# Nanobody substitutions against an Asaia SMP-30/gluconolactonase/LRE family protein

Target, an SMP-30/gluconolactonase/LRE family protein from Asaia: MHPALIVVDIANGTQRRILADTIPVMPRRGFLAVLDGRASRYDPDHPTMAQAGANGIGLSADQQTLFWQPLTSRELYSAPTTVLADPKATETEIEFSVKDEGEAGMGDGMATAPDGRLFLTDIERHGILVRAPDGTISVVAHDPRLIAPDGLAYSNNTLYATIGQWSRQPAFHGGVNKEQRPWLLVRIAVPPPAP

Starting nanobody, numbered sequentially like the target: DVQLVESGGGSVQAGGSLRLSCAASGRTLDITAMAWFRQAPGKEREFVVAIKLRTGKPSYADSVKGRFTISVDNAKDTVYLQMNSLKPEDTAVYYCAALSPRRYGGGRYNYWGLGTQVTVSS

Backbone model:
Amino acid sequence: MHPALIVVDIANGTQRRILADTIPVMPRRGFLAVLDGRASRYDPDHPTMAQAGANGIGLSADQQTLFWQPLTSRELYSAPTTVLADPKATETEIEFSVKDEGEAGMGDGMATAPDGRLFLTDIERHGILVRAPDGTISVVAHDPRLIAPDGLAYSNNTLYATIGQWSRQPAFHGGVNKEQRPWLLVRIAVPPPAP
Amino acid sequence: DVQLVESGGGSVQAGGSLRLSCAASGRTLDITAMAWFRQAPGKEREFVVAIKLRTGKPSYADSVKGRFTISVDNAKDTVYLQMNSLKPEDTAVYYCAALSPRRYGGGRYNYWGLGTQVTVSS
């Protein structure tokens, strides 16, 4: 398993692996998740948890910053798009460009508003977070019905979230399937930016 | 955290040599790589060389390959840049940098020195 970011030049189809096997793209060692009120261990051999390393990805509103999270981690990372996209940048130059943005929950969905806010799923806490342009993180939504939100999109002052319920699969509940039909797409009104 | 202090800058004629030093202090046991970057007036900062401390493997920019050599003194937490066959286009402020990720959190921390001036005259 060799997690990386993949940069694709759409015009000519070439691609590069960057940050391969580095801390910002790797699963966190010893990670223990709290899922649906129960502690769950990362198990790289378990099919639903086999997606290790970088997963959630999002662009800043001005497209100058890429954000990403390893799935089995609570850290948010970022880097300038100009460095990541430069085919002449050395691996060390790229590594020096990465910033640890701090803890931002365990999540795999991101969406950006035009005002520069970054919205993040928070699987452990049944919620959606917002990161302000200054880096301050707060809660947009917290509801027990937000069970493993995994997809996130923003449009017209509304967040759309897919509710995948993967934290309720048998692997997380001693072999008992706790998923509840139907699966949901929810709309969440976006509050105004904090002052 | 990590402090980096460069020394050894100065003025030299084209074809000459200089040796830069970068002494690291603070949380040095977590340093995984060290590098030199340079910035000429009116230009963007550019990569010169890096060394991974675990392997000792250097990586040089094409513009300095064969002329510059990076080395490490692990006992003193110091890296050196031997610069030979200097050209006027090597004139820049040279910055030492280090990657020192935190043990927890998986983050990557970039630390930079204040720089040392290198001037190569014709």
């Amino acid at each position: 398993m060799h997690p990386a970011l993949i940069v694709v030049d759409i015009a000519n189809g070439t691609q590069r692996r960057i940050l391969a096997d580095t801390i910002p793209v790797m699963p966190r060692r010893g990670f223990l998740a709290v899922l649906d009120g129960r502690a769950s261990r990362y198990d790289p051999d378990h099919p639903t948890m086999a997606q290790a390393g970088a997963n959630g990805i999002g662009l800043s509103a001005d497209q100058q910053t890429l954000f990403w999270q390893p799935l089995t981690s609570r850290e948010l990372y970022s880097a300038p798009t100009t460095v990541l996209a430069d085919p002449k940048a050395t691996e060390t130059e790229i590594e020096f460009s990465v910033k640890d943005e701090g803890e931002a929950g365990m999540g795999d969905g991101m969406a950006t508003a035009p005002d520069g806010r970054l919205f993040l799923t928070d699987i452990e806490r049944h919620g959606i977070l917002v990161r302000a342009p200054d880096g301050t993180i707060s809660v947009v939504a917290h509801d027990p019905r937000l069970i493993a939100p995994d997809g996130l999109a923003y449009s017209n002052n509304t967040l759309y979230a897919t509710i995948g319920q993967w934290s309720r699969q048998p692997a997380f509940h001693g072999g008992v399937n706790k998923e509840q039909r139907p699966w949901l797409l929810v709309r969440i009104a976006v509050p105004p930016p904090a002052p | 955290d990590v402090q980096l202090v460069e020394s050894g800058g100065g003025s030299v004629q084209a074809g000459g040599s200089l040796r830069l030093s970068c002494a690291a202090s603070g949380r040095t046991l977590d340093i995984t790589a060290m590098a030199w970057f340079r910035q000429a007036p009116g230009k963007e900062r550019e990569f010169v060389v890096a060394i991974k401390l675990r392997t000792g493997k250097p990586s040089y920019a094409d513009s300095v390959k064969g002329r510059f050599t990076i080395s490490v003194d692990n006992a003193k937490d110091t890296v050196y840049l031997q610069m030979n066959s200097l050209k006027p286009e090597d004139t820049a402020v040279y910055y030492c940098a280090a990657l020192s990720p935190r043990r927890y959190g998986g983050g990557r921390y970039n630390y930079w020195g204040l720089g040392t001036q290198v001037t190569v005259s014709s």

All structures and outcomes are computed rather than measured, with each effect inferred by comparing predicted interfaces.

## The binder's CDR3 loop

The starting design is the first incumbent, the best so far. Its R103 has no steady target contact. What does R103Y do?

Prediction: binding is essentially unchanged. The tyrosine rests against the target's I23, apparently to little advantage, and the incumbent stays.

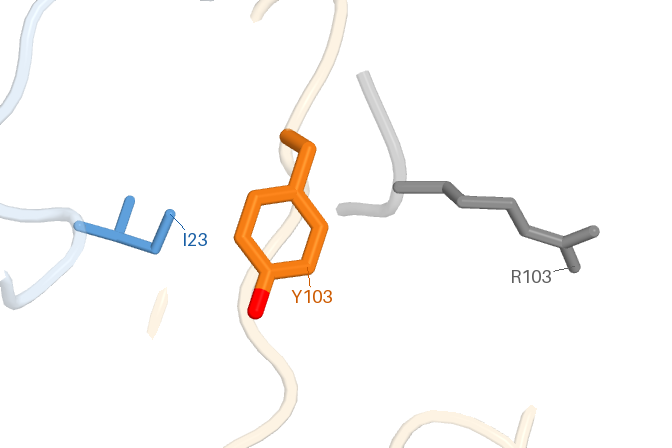
R103Y near the target's I23, with the old side chain in gray, the new in orange and target residues in blue. Only one of the repeated predictions is pictured each time, with dashes for its possible hydrogen bonds; the text follows the consensus of the predictions, so the two can differ.

The binder's R108 only grazes the target's D100. Does R108H matter?

Prediction: the substitution is neutral and is not kept. Histidine also just brushes D100, so there is probably little to gain or lose.

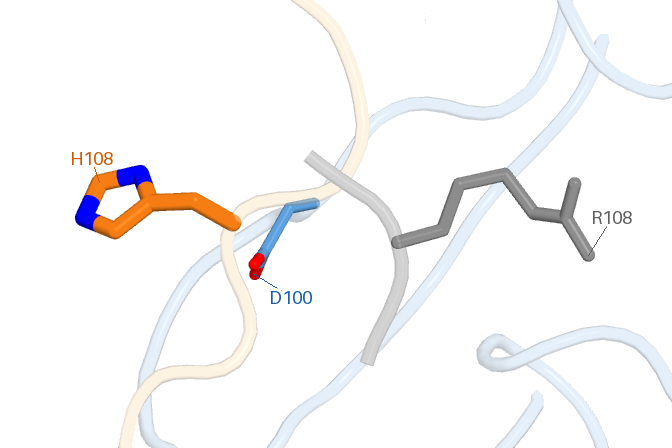
R108H beside the target's D100.

## Around the target's F96

The binder's L99 packs against the target's E95 and F96, while its N110 hydrogen-bonds to the target backbone at F96 and V98. How does L99K+N110Y fare?

Prediction: it binds far worse, and the complex cannot be modelled with confidence. Burying lysine's charge against an aromatic ring could be costly, but either substitution may be responsible.

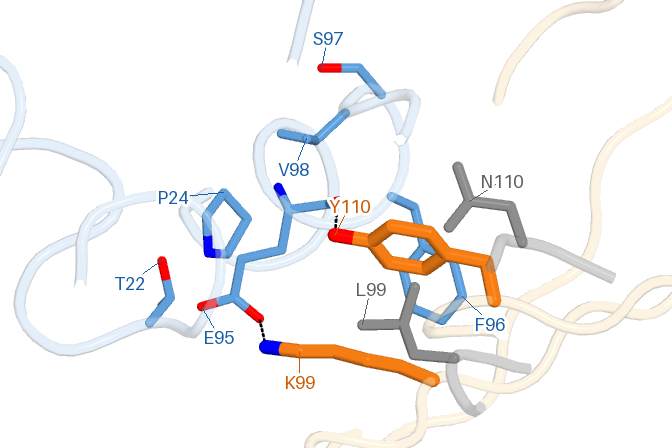
L99K+N110Y with the target's E95, F96 and V98.

The binder's G105 lightly touches the target's R28 and E75, and its Y109 grazes the target's D100. What follows from G105W+Y109G?

Prediction: it ranks about the same, and the incumbent stands. Neither new residue holds a steady contact. The pose shifts, bringing the binder's S59 onto the target's T90 and breaking N110's hydrogen bond to the target's V98, changes that may offset each other.

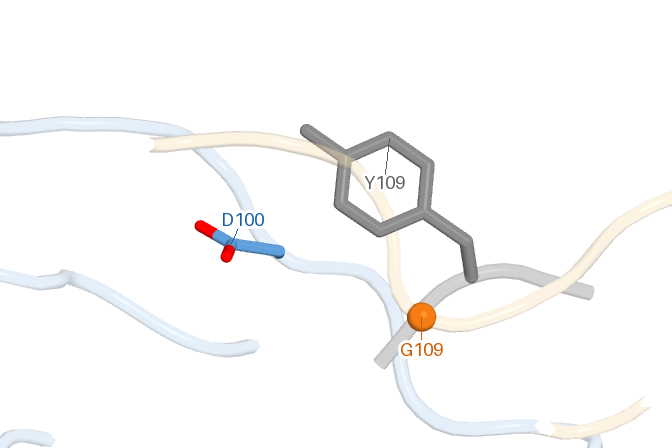
Y109G near the target's D100.

Take the same L99, against the target's E95 and F96, and the loosely engaged G105. Would L99F+G105N help?

Prediction: binding is greatly reduced, with no reliable pose. Since position 105 tolerated tryptophan in the previous pair, suspicion falls on L99F.

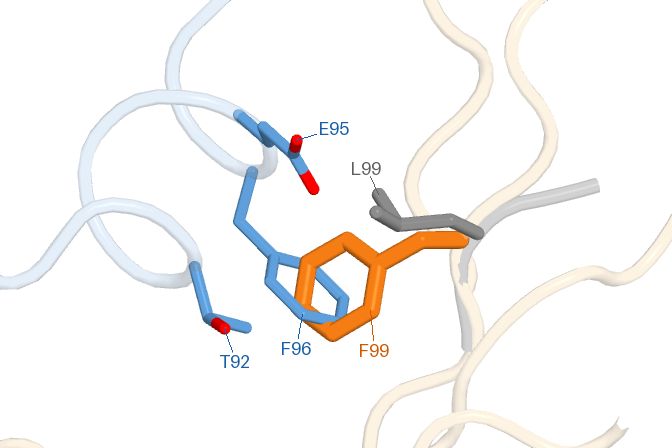
L99F overlaid on the earlier pose, with the target's T92, E95 and F96.

K52 in the binder's CDR2 has no steady partner, while L99 and N110 both meet the target's F96. What about K52Y+L99Y+N110V?

Prediction: the trio is strongly deleterious, and no dependable pose emerges. Replacing L99 is again the common thread, though this round cannot separate the three.

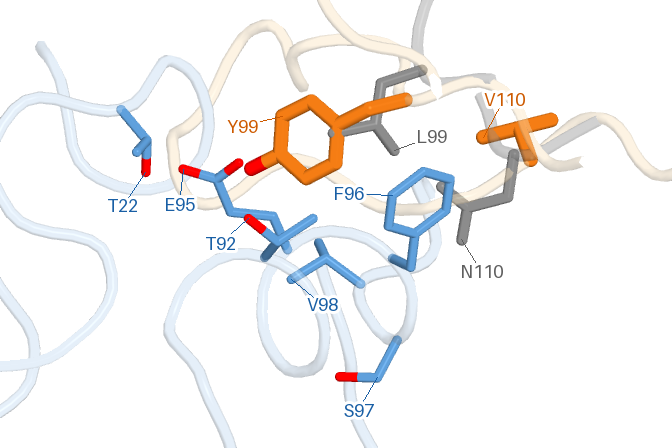
L99Y+N110V overlaid on the earlier pose, with the target's E95, F96 and V98.

What does L99F do alone, replacing the leucine that lies on the target's E95 and F96?

Prediction: it binds far more weakly, again without a credible pose. This substitution is therefore sufficient to disrupt the modelled interface. The site probably needs leucine's size and shape as well as its hydrophobicity, which would also fit the lysine and tyrosine variants.

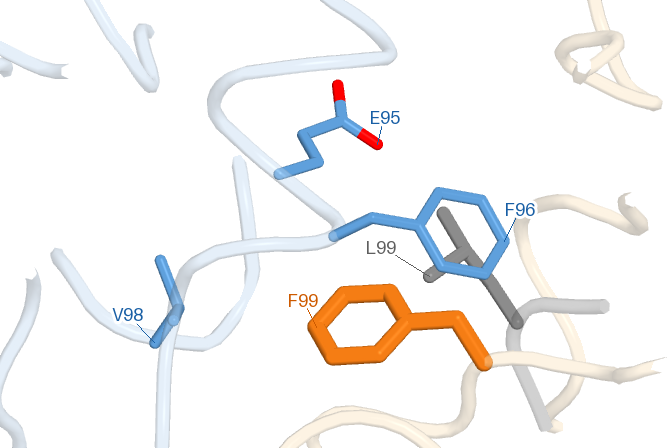
L99F with the target's E95, F96 and V98.

The binder's A97 also packs against the target's F96, and R108 skims the target's D100. Is there room for A97F+R108N?

Prediction: it ranks far worse, with no trustworthy pose, so the starting design remains the incumbent. A ring in place of alanine's methyl group may crowd F96, although R108N could contribute.

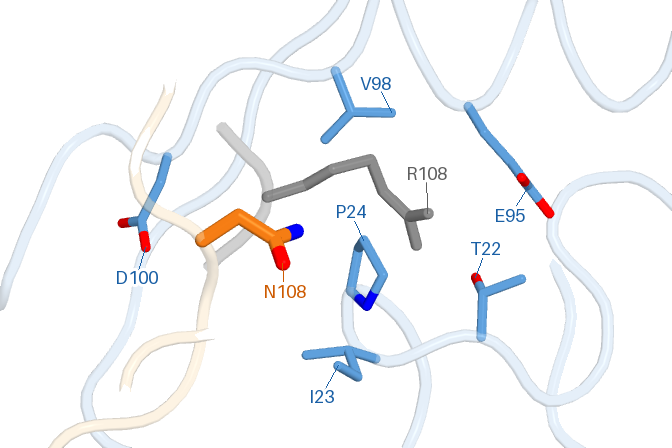
R108N with the target's P24, E95, V98 and D100.

## CDR3 near the target's I23 and D100

The binder's P101 sits on the target's I23, while G107 and R108 hardly reach the target's D100. What comes of P101V+G107R+R108H?

Prediction: binding is improved, and this becomes the incumbent. V101 keeps the I23 contact, and R107 forms salt bridges with the target's E75 and D100. H108 packs on the target's P24 and V98 and hydrogen-bonds to its E95 backbone, while the binder's S59 meets the target's T90. Arginine plausibly suits this acidic patch. R108H alone was neutral, so its new contacts seem to depend on the accompanying substitutions.

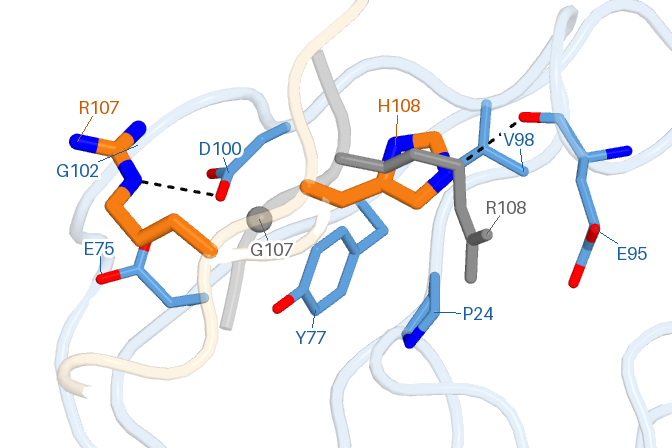
G107R+R108H with the target's P24, E75, E95, V98 and D100.

H108 now holds the target's P24, V98 and E95, and N110 still bonds to the target backbone at F96 and V98. Does H108Y+N110L change the ranking?

Prediction: it ranks about level and is not carried forward. Y108 keeps histidine's contacts, adds packing on the target's I23 and D100, and bonds to D100 through its own backbone. L110 trades hydrogen bonds for packing on F96, so gains and losses may balance.

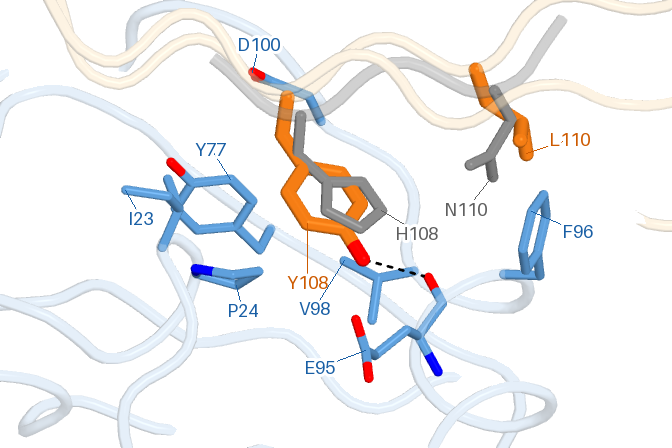
H108Y+N110L with the target's I23, P24, E95, F96, V98 and D100.

## CDR1 and the flanks of CDR3

T32 in the binder's CDR1 makes no steady contact. What happens with T32K?

Prediction: the design binds more tightly and becomes the incumbent. K32 forms a salt bridge with the target's E95, the likely source of the gain, but the pose also shifts. The binder's R103 now bonds to the target's Y77 and D100, while approaching the like-charged R28. Meanwhile V101, G105 and R107 let go of the target's I23, R28 and E75, respectively.

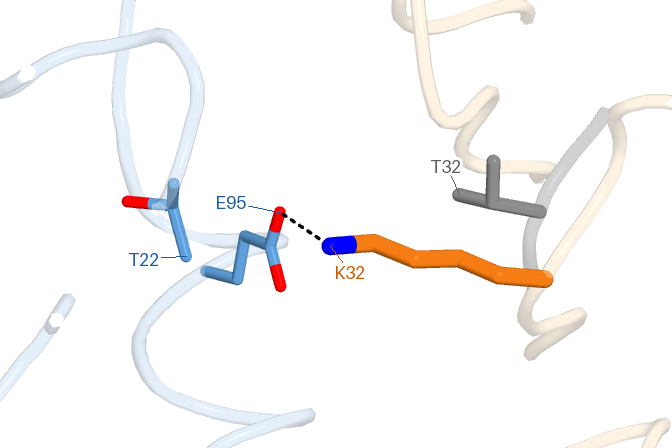
T32K with the target's T22 and E95.

In this pose the binder's R102 brushes the target's I23, and Y109 packs against the target's I23 and P24. How does R102L+Y109F compare?

Prediction: it binds worse and is dropped. Neither new side chain finds a steady partner. As the pose moves, V101 regains I23 and R107 pairs with the target's E75 and D100, but S59 and R103 lose hydrogen bonds to the target's T90 and Y77. These mixed changes offer no clear explanation.

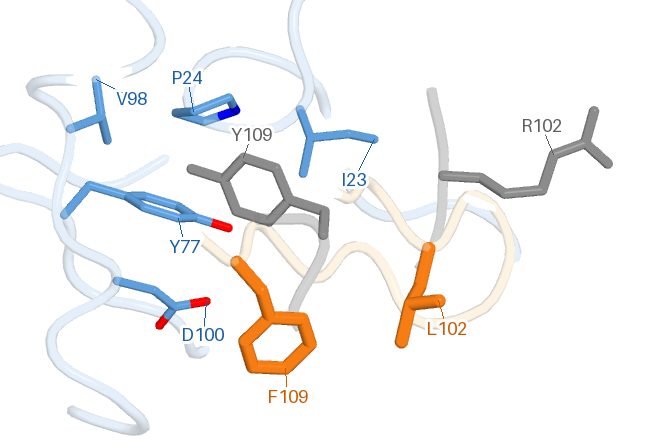
R102L+Y109F with the target's I23, P24 and D100.

Y109 still lies on the target's I23 and P24, and N110 now only skims the target's V98. What of Y109S+N110V?

Prediction: the pair is beneficial and gives a new incumbent. V110 packs on the target's F96, while S109 has no steady contact. In the shifted pose, H108 packs on I23 and P24, and G105 recovers its backbone hydrogen bond to the target's R28. R103 leaves the target's Y77 and D100, along with the repulsive R28. Extra nonpolar cover for F96 may help, though neither substitution is tested alone.

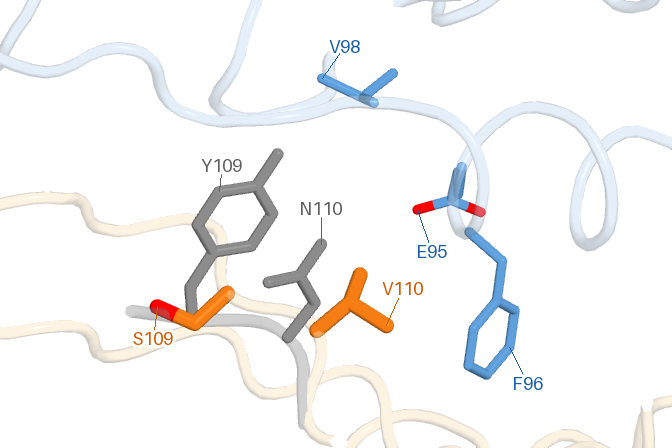
Y109S+N110V with the target's E95, F96 and V98.

## CDR2, CDR1 and the tip of CDR3

The binder's K52 now forms a salt bridge with the target's E91, and R103 has no steady partner. What is the effect of K52E+R103Y?

Prediction: binding is about unchanged, so the incumbent stays. E52 hydrogen-bonds to the target's T92, and Y103 packs on the target's I23. Either the salt bridge is worth little or these contacts compensate for it.

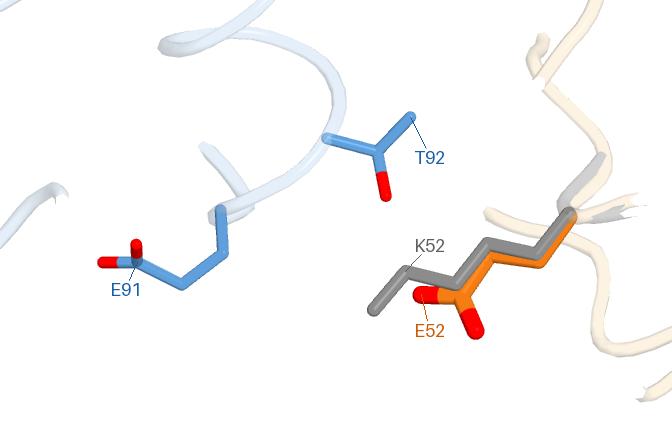
K52E with the target's E91 and T92.

The binder's A35 packs against the target's F96, and G106 lightly touches the target's I23 and Y77. How does A35V+G106A do?

Prediction: it binds far more weakly and is discarded. V35 still meets F96 and A106 packs on the target's I23 and R28, but S59 loses the target's T90 and G105 its bond to R28. Valine may crowd F96, or the loop may need glycine's flexibility at 106.

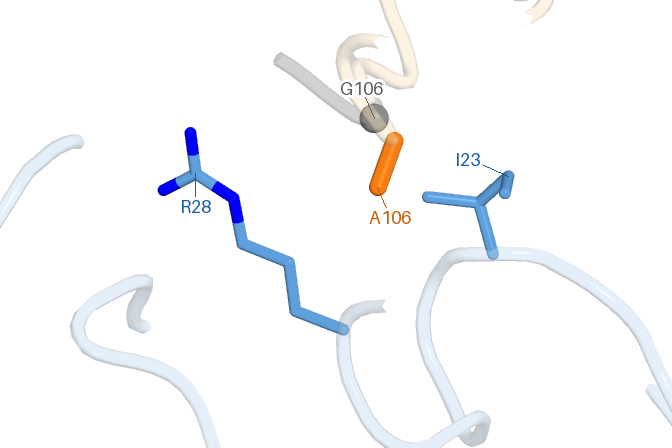
G106A with the target's I23 and R28.

The backbone of the binder's G105 hydrogen-bonds to the target's R28. Does G105Y make a difference?

Prediction: the substitution is neutral and is not kept. Y105 merely grazes R28, while the binder's Y104 gains packing on the target's R29. The hydrogen bond appears replaceable, so its loss probably does not explain the previous round.

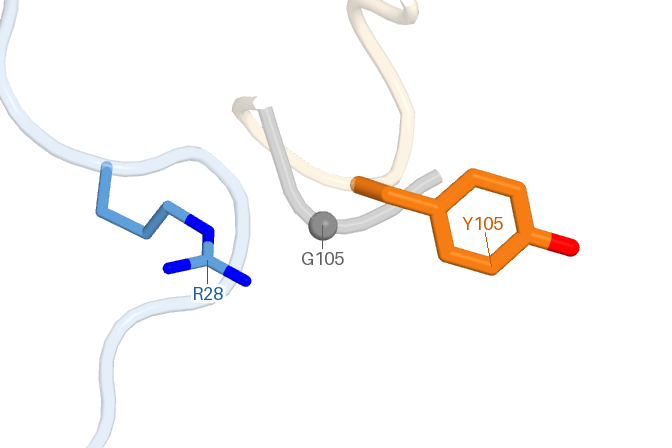
G105Y beside the target's R28.

The binder's K52 pairs with the target's E91, while T55 and R103 lack steady contacts. Where does K52E+T55S+R103Y rank?

Prediction: it ranks about the same, leaving the incumbent in place. E52 again bonds to the target's T92 and Y103 rests on the target's I23. S55 finds no steady partner and seems to add nothing.

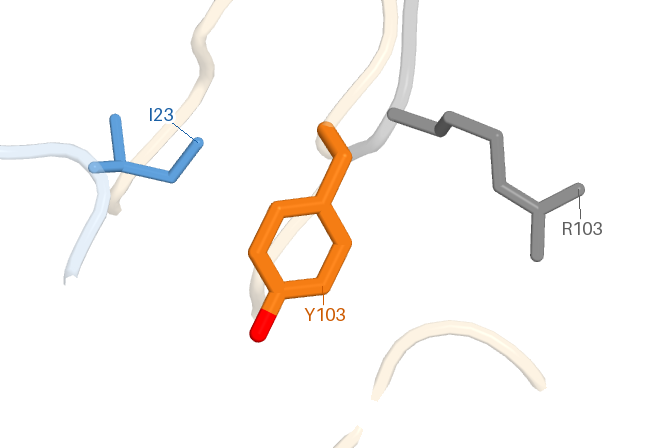
R103Y beside the target's I23.

## The whole interface

The best design carries T32K+P101V+G107R+R108H+Y109S+N110V. It has a confidently modelled interface and is predicted to bind far better than the start.

Its sequence: DVQLVESGGGSVQAGGSLRLSCAASGRTLDIKAMAWFRQAPGKEREFVVAIKLRTGKPSYADSVKGRFTISVDNAKDTVYLQMNSLKPEDTAVYYCAALSVRRYGGRHSVYWGLGTQVTVSS

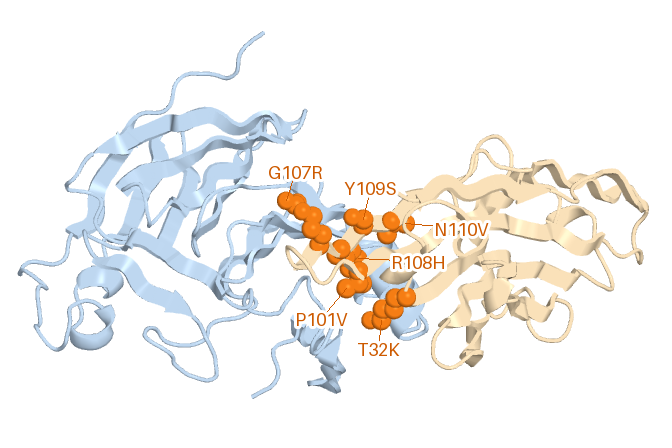
The final complex, with the target in pale blue, the binder in pale orange and side chains that differ from the start as orange spheres.

The predictions favor a close-fitting nonpolar cradle for the target's helical F96, built from the binder's A33, A35, F37, A97, L99 and V110. Leucine at 99 is the clearest preference. Keeping 35 and 97 small and 106 as glycine also looks prudent, though the evidence there comes from paired substitutions.

Around that core, they favor positive side chains facing the target's acids, with K32 at E95 and R107 at E75. The binder's V101 covers the target's I23, and a ring at 108, histidine or tyrosine, spans the target's I23, P24 and V98. The binder's F47, A50, S59 and D62 complete the interface at the target's E93, T92, T90 and K88, respectively.

Binder positions 52, 55, 103 and 105 appear tolerant, but the replacements tried offer no predicted gain. Above all, the predictions argue against forcing bulkier or charged side chains into the cradle around the target's F96.